Designing a minibinder for biotin carboxyl carrier protein

Our target is the biotin carboxyl carrier protein of acetyl-CoA carboxylase, which ferries biotin between the enzyme's active sites.

Here is the target sequence, which may represent a single domain: MAATQVDEEQHQETYFTIVSPMVGTFYRSPAPNEPYFIELHDNVTTNQSVCIVEAMKLMNEIEAEVSGEVVEILVENGAIIDCGQALMKIKPAN

And here is our starting binder, with 75 residues in three helices: MSEEEISESFEEEIERLMEWFKENGNAEEFMERLEEFVDKYEELLSEEEFDEVAEHIQKLWNEFFKEILKERAAR

Modelled complex:
Amino acid sequence: MAATQVDEEQHQETYFTIVSPMVGTFYRSPAPNEPYFIELHDNVTTNQSVCIVEAMKLMNEIEAEVSGEVVEILVENGAIIDCGQALMKIKPAN
Amino acid sequence: MSEEEISESFEEEIERLMEWFKENGNAEEFMERLEEFVDKYEELLSEEEFDEVAEHIQKLWNEFFKEILKERAAR
């Protein structure tokens, strides 16, 4: 069935990568003792906060640009990240 | 130095740091130098004035990093 083969290809081709808009420190929660915004395999919605990039003591919440499942988290909490660095991958619900 | 002159100095230091980053691209060193400037200017400015300058600087570097992303994508 052609539909079955398309599903396999779309699975690998449909990931959306969330990247950092700036240099900063990556945080998975809004504060040290707060729960993480999201966990691996959570479903997120568009404009849902997924992490923070902090610089100059200013917290920049990063939002999901698509709805879907978090399939990878590429960076450890507290790591210094570069501009354009991949932070996590979303498998879109569409 | 007046608070206005101090705020201008802070902005100038950050602008130089951003130009350095454009040439060198080292995020860890950028954050080290940024924190040194933040520590210095937090002592020299009131909390209110520091917050105002920091928000202004963030607007400048949002545009700066947008340009960096565009340039890196084109390479």

The site on the target combines strands and loops from three stretches: Ser20 to Thr25, Glu54 to Asn60, and Ile80 to Gly84. It offers nonpolar side chains such as Met22, Val23 and Met56, alongside the charges of Lys57 and Asp82.

All structures and outcomes here are inferred from computed models, and none is measured. Each candidate is made from the best design so far, which I call the reference, and compared with it. Substitutions are always in the binder.

We begin with p.Glu28Ser and p.Val38Ile, both in helix 2, where Glu28 rests against the target's Ile80 and Val38 against its Met56. In the event of these substitutions, predicted affinity will probably decrease, so we keep the starting design. Ser28 only grazes Ile80, while Ile38 still meets Met56. Either the shorter reach at 28 or the extra bulk at 38 could be responsible.

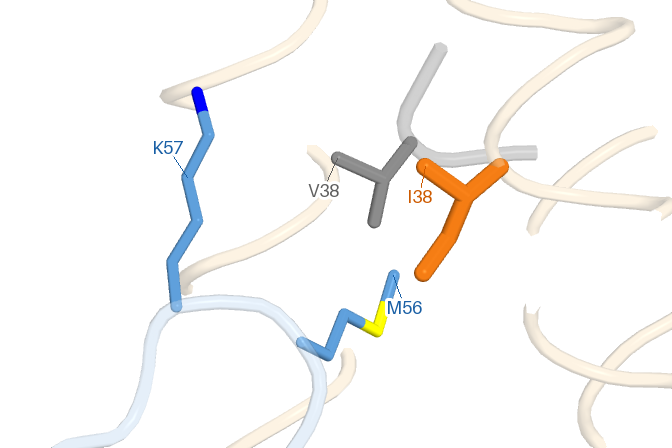
Here is p.Val38Ile beside target Met56 and Lys57, with the old side chain gray, the new one orange and target residues blue. Only one of the repeated predictions is pictured each time, with dashes for its possible hydrogen bonds; some don't hold up in repeat predictions, and the text doesn't count them.

In helix 3 we try p.Ala54Ser with p.Trp61Asn. Ala54 brushes the target's Met56 and Leu58, and Trp61 lies against its Ala55 and Met56. If this pair goes ahead, the reference is expected to remain the better binder. Both new residues make only glancing contact with Met56. Losing the broad tryptophan ring probably uncovers nonpolar surface, although we cannot separate the two substitutions.

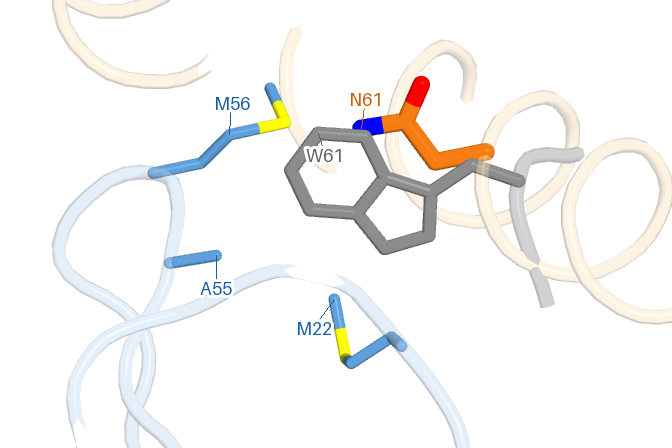
We see p.Trp61Asn with target Met22, Ala55 and Met56.

Now take p.Glu35Asp with p.Val38Thr, in helix 2. Glu35 has no lasting contact with the target, and Val38 touches target Met56. Relative to the reference, the pair seems to favor complex formation in the prediction, and we carry both forward. Asp35 stays off the interface, while Thr38 reaches target Lys57 as well as Met56. The binder's Leu34 and Ala54 also settle against target Ala55 and Leu58, respectively. Threonine has valine's shape but adds a hydroxyl, which may suit a spot between a methionine and a lysine. Still, Asp35 could contribute indirectly.

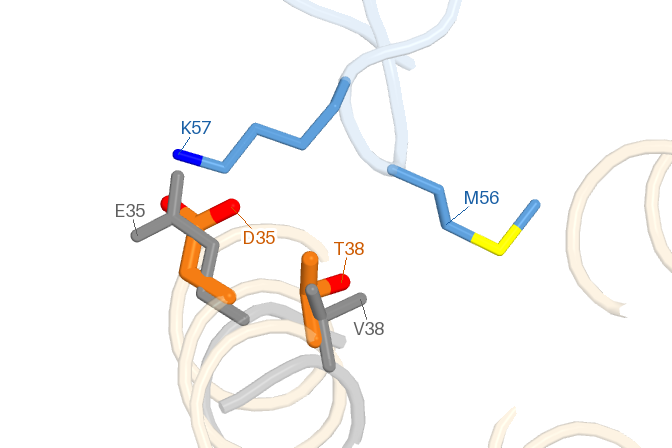
This view shows p.Val38Thr and p.Glu35Asp with target Met56 and Lys57.

The next candidate carries p.Phe65Met, replacing a ring in helix 3 that covers the target's Met22, Val23 and Cys83. With this substitution, the binder is modelled to grip the target worse, so Phe65 stays. Methionine keeps Val23 and Cys83 but lets go of Met22. Among other shifts, the hydrogen bond from binder Gln58 to target Asn60 disappears. A flexible chain probably fills this patch less well than a flat ring.

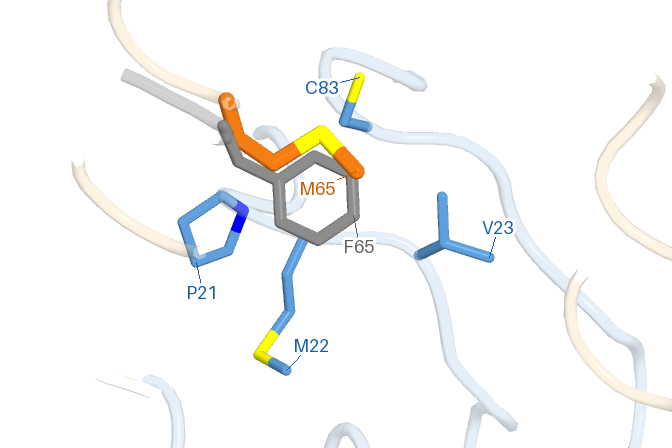
Target Pro21, Met22, Val23 and Cys83 appear around p.Phe65Met.

Here we examine p.Ala27Leu, in helix 2, where alanine touches the target's Val23 and Asp82. Predicted binding is essentially unaffected, and we keep alanine. Leucine adds target Ile80 and Ile81 to those contacts, but binder Glu28 loses Ile80, and other contacts come and go. The gains and losses may simply cancel.

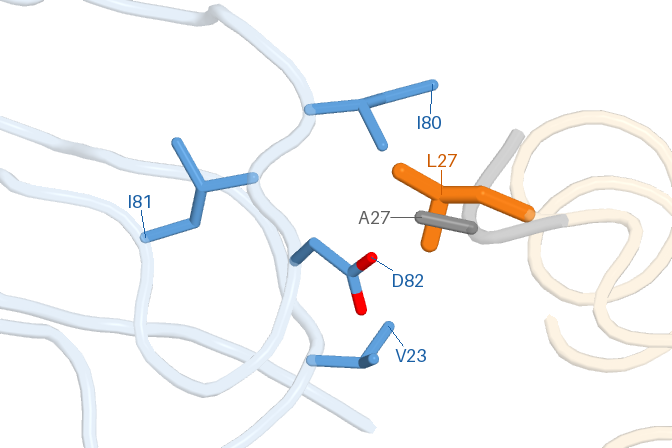
Here p.Ala27Leu is drawn with target Val23, Ile80, Ile81 and Asp82.

Toward the end of helix 3, p.Leu69Ile changes a residue that leans on target Cys83. In the event of this substitution, computed affinity will probably increase, and Ile69 joins the reference. It holds on to Cys83 and also reaches target Pro21. Leucine and isoleucine are the same size, so the benefit likely comes from shape, with the branch nearer the backbone fitting these target loops better.

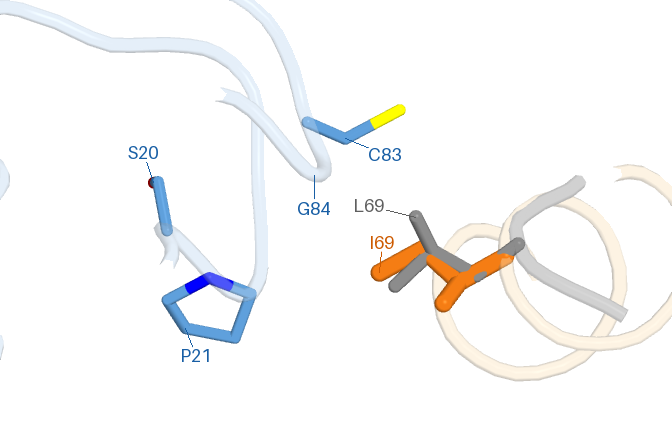
We see p.Leu69Ile with target Ser20, Pro21, Cys83 and Gly84.

Over in helix 1, we try p.Phe21Leu, where the ring contacts the target's Val23 and Cys83. If this goes ahead, the reference is predicted to be the better binder, so we leave it unchanged. Leu21 just skims Val23 and no longer meets Cys83. Being nonpolar is apparently not enough here without the reach of the ring.

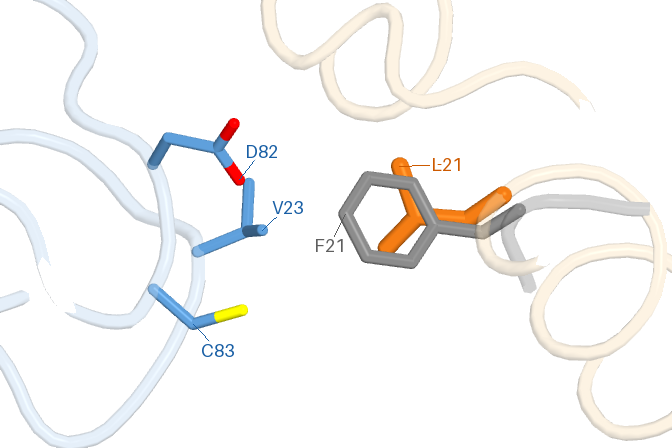
This view shows p.Phe21Leu with target Val23, Asp82 and Cys83.

Consider p.Leu34Phe, in helix 2, where leucine sits against target Met56. Relative to the reference, it seems to strongly disfavor the modelled complex, and we set it aside. Phe34 still touches Met56, but the binder's Glu28, Met31 and Thr38 lose target Ile80, Gly24 and Lys57, respectively. Losses spread along the helix suggest that the larger ring wedges it away from the target.

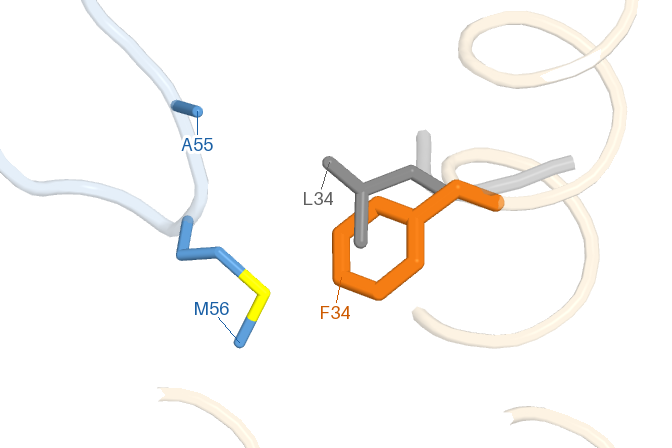
Target Ala55 and Met56 appear beside p.Leu34Phe.

Our next substitution is p.Gln58Phe, in helix 3. The glutamine lies against target Leu58 and forms a hydrogen bond with target Asn60. With phenylalanine, the binder is predicted to grip better, and this becomes the reference. The hydrogen bond is gone, but the ring meets the target's Met22, Ala55, Met56 and Leu58. Binder Ala27 and Met31 also regain target Val23 and Ala55, respectively. Burying this nonpolar patch is plausibly worth more than a hydrogen bond that competes with water.

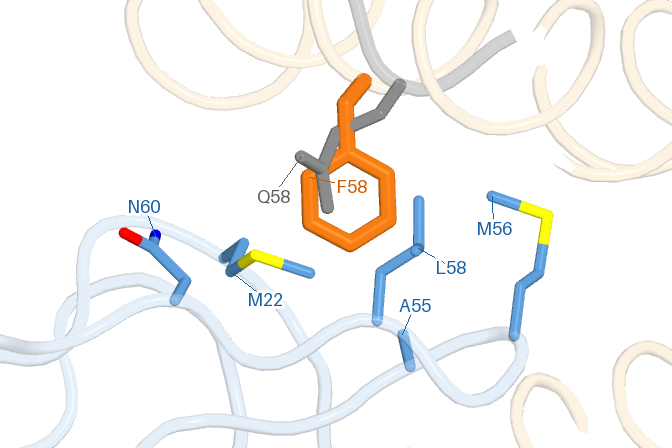
Here p.Gln58Phe is drawn with target Met22, Ala55, Met56, Leu58 and Asn60.

Here we examine p.Phe65Asn, at the ring spanning target Met22, Val23 and Cys83. Predicted binding is greatly diminished, and the reference stands. Asn65 touches Met22 and Cys83 and makes a hydrogen bond to the backbone of Val23, while binder Ala54 loses target Met56 and Leu58. The new polar bond seems poor compensation for the aromatic surface.

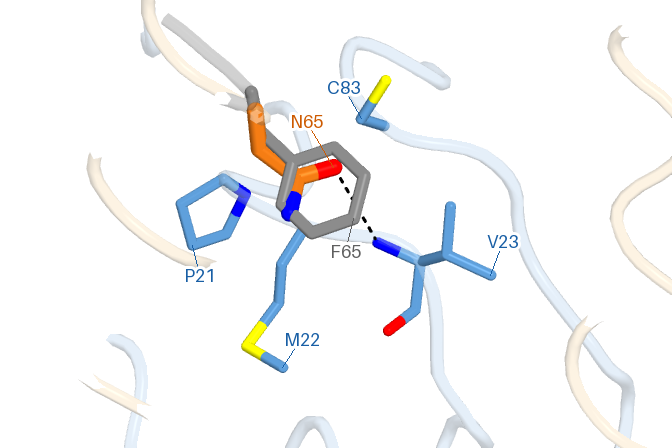
We see p.Phe65Asn with target Pro21, Met22, Val23 and Cys83.

Now we pair p.Leu34Ile with p.Phe58Trp. Both old residues contact target Met56, and binder Phe58 also meets the target's Met22, Ala55 and Leu58. In the event of both substitutions, predicted affinity will probably fall, so neither is kept. Ile34 retains Met56. Trp58 extends to target Met59 and Asn60 and hydrogen-bonds to the backbone of Ala55, but it loses Met56, as does binder Thr38. The fit around that methionine may be disturbed, though either substitution could be the cause.

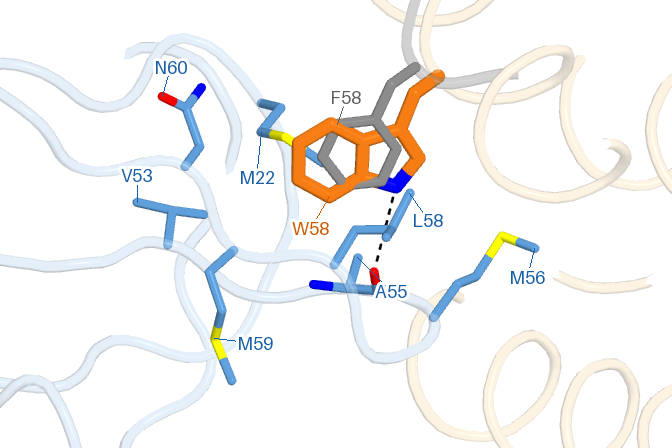
This view shows p.Phe58Trp with target Met22, Val53, Ala55, Met56, Leu58, Met59 and Asn60.

With p.Glu28Asp, we shorten the helix 2 side chain that rests on target Ile80. If this goes ahead, the reference will be roughly matched in predicted binding, and Glu28 stays. Aspartate only brushes Ile80, and binder Met31 loses target Ala55. Close contact between position 28 and Ile80 therefore seems to matter little by itself.

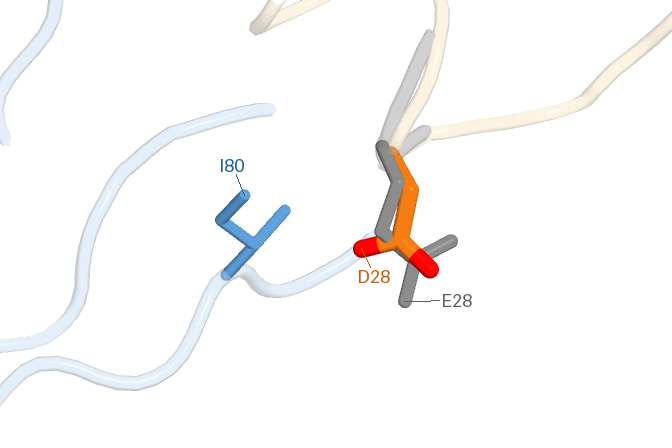
Target Ile80 appears beside p.Glu28Asp.

Further along that helix, p.Thr38Phe replaces the threonine touching target Met56 and Lys57. Relative to the reference, it seems to weigh heavily against complex formation in the model, so we keep threonine. Phe38 retains only Met56. Binder Glu42 comes away from Lys57, and binder Ala54 from target Met56 and Leu58. The ring is probably too bulky to let its neighbors stay close to this part of the target.

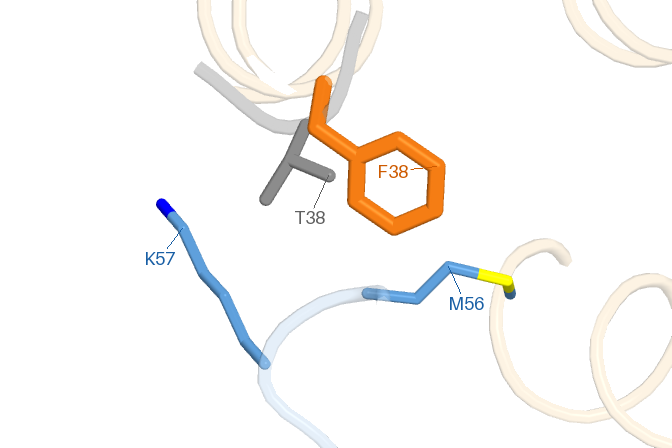
Here p.Thr38Phe is drawn with target Met56 and Lys57.

We now try p.Phe65Met with the binder's Phe58 and Ile69 in place. The old ring again covers target Met22, Val23 and Cys83. With methionine, this binder is computed to grip far worse, and we retain the ring. Met65 reaches the same partners, although binder Ala54 loses target Met56 and binder Phe58 loses target Ala55. These contacts do not readily explain so large a drop, but the ring's rigid shape may help seat helix 3.

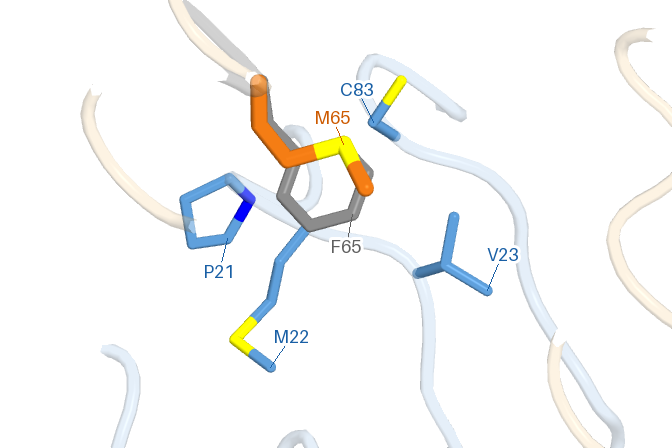
We see p.Phe65Met with target Pro21, Met22, Val23 and Cys83.

Here we examine p.Phe10Trp in helix 1 together with p.Ile57Thr in helix 3. Phe10 only grazes target Met56, whereas Ile57 sits against it. Predicted binding is diminished, and neither is carried forward. Trp10 finds no stable target partner, and Thr57 still touches Met56. The binder's Phe37 and Phe50 gain contact with Met56, while its Thr38 loses both Met56 and target Lys57. Either substitution might rearrange the pocket around the methionine.

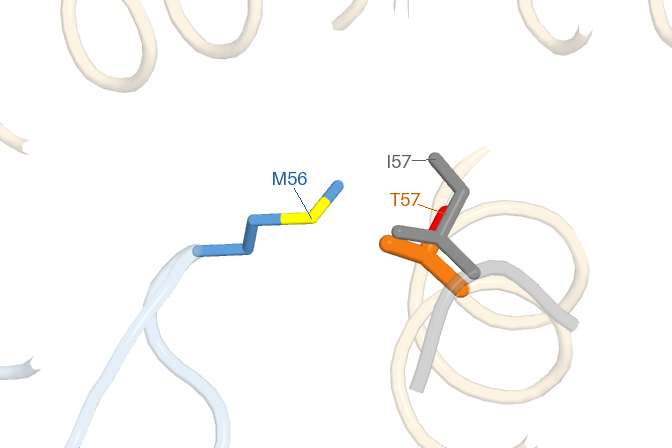
This view shows p.Ile57Thr with target Met56.

Next comes p.Asp51Ala, at a helix 3 position with no persistent target contact. In the event of this substitution, predicted affinity will probably stay put, and the reference is unchanged. Alanine does not engage the target either, which suggests that the charge here contributes little to the interface.

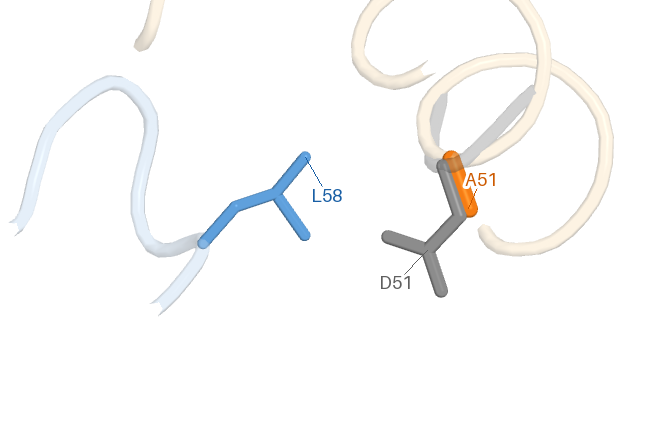
Target Leu58 is shown with p.Asp51Ala.

Take p.Thr38Gly with p.Glu42Leu, in helix 2. Thr38 touches target Met56 and Lys57, and Glu42 lies along that same lysine. If the pair goes ahead, the reference is expected to be the better binder, so we keep it. Leu42 still meets Lys57, but Gly38 has no lasting target contact, and binder Phe58 loses Met56 even as binder Phe10 gains it. Glycine removes a side chain and can loosen a helix, while leucine removes a negative charge beside the lysine. Either could account for the result.

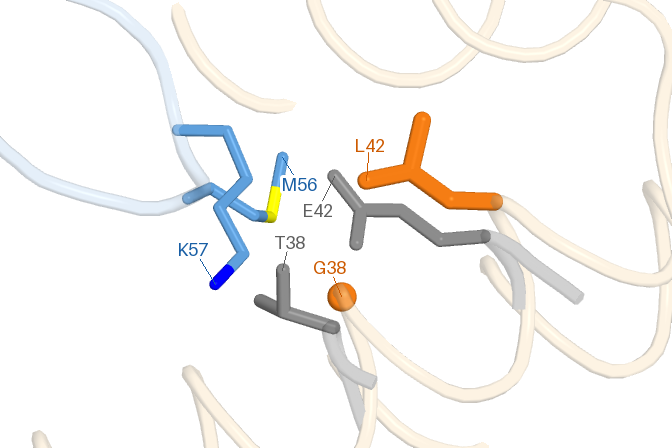
Here p.Thr38Gly and p.Glu42Leu are drawn with target Met56 and Lys57.

The best design overall therefore carries p.Glu35Asp, p.Val38Thr, p.Gln58Phe and p.Leu69Ile. It is predicted to bind far better than the starting design, and its interface is modelled with confidence.

Here is its sequence: MSEEEISESFEEEIERLMEWFKENGNAEEFMERLDEFTDKYEELLSEEEFDEVAEHIFKLWNEFFKEIIKERAAR

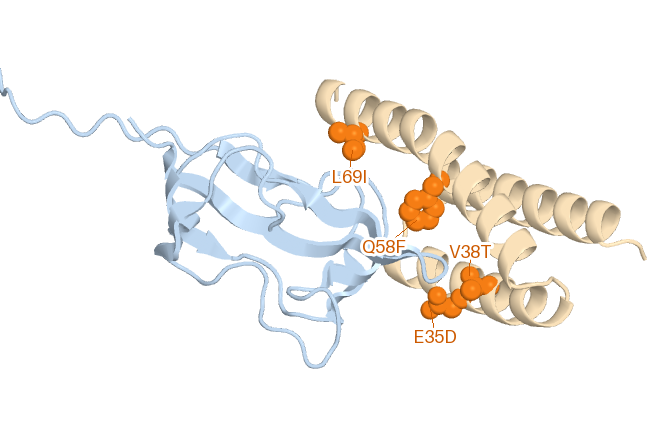
The whole final complex shows the target in pale blue and the binder in pale orange, with side chains that differ from the start as orange spheres.

So what does this target want from a binder? The predictions favor closely fitted nonpolar cover over two neighboring patches. Around the target's Ala55, Met56 and Leu58, they favor phenylalanine at binder position 58 and leucine at 34. The binder's Trp61 and Ile57 also look worth keeping, although each is replaced only as part of a pair. Over the target's Pro21 to Val23 and Cys83, they favor phenylalanine at binder positions 21 and 65 and isoleucine at 69.

Beside target Lys57, the favored design has a compact threonine at 38, introduced together with Asp35, and keeps glutamate at 42. It also retains binder Met31 against target Val23 and Ile80, and a salt bridge from binder Arg72 to target Asp82, neither tested by substitution. The predictions argue against a bulky ring at 34 or 38, against giving up the rings at 21 and 65, and against trading a good nonpolar fit for an extra hydrogen bond.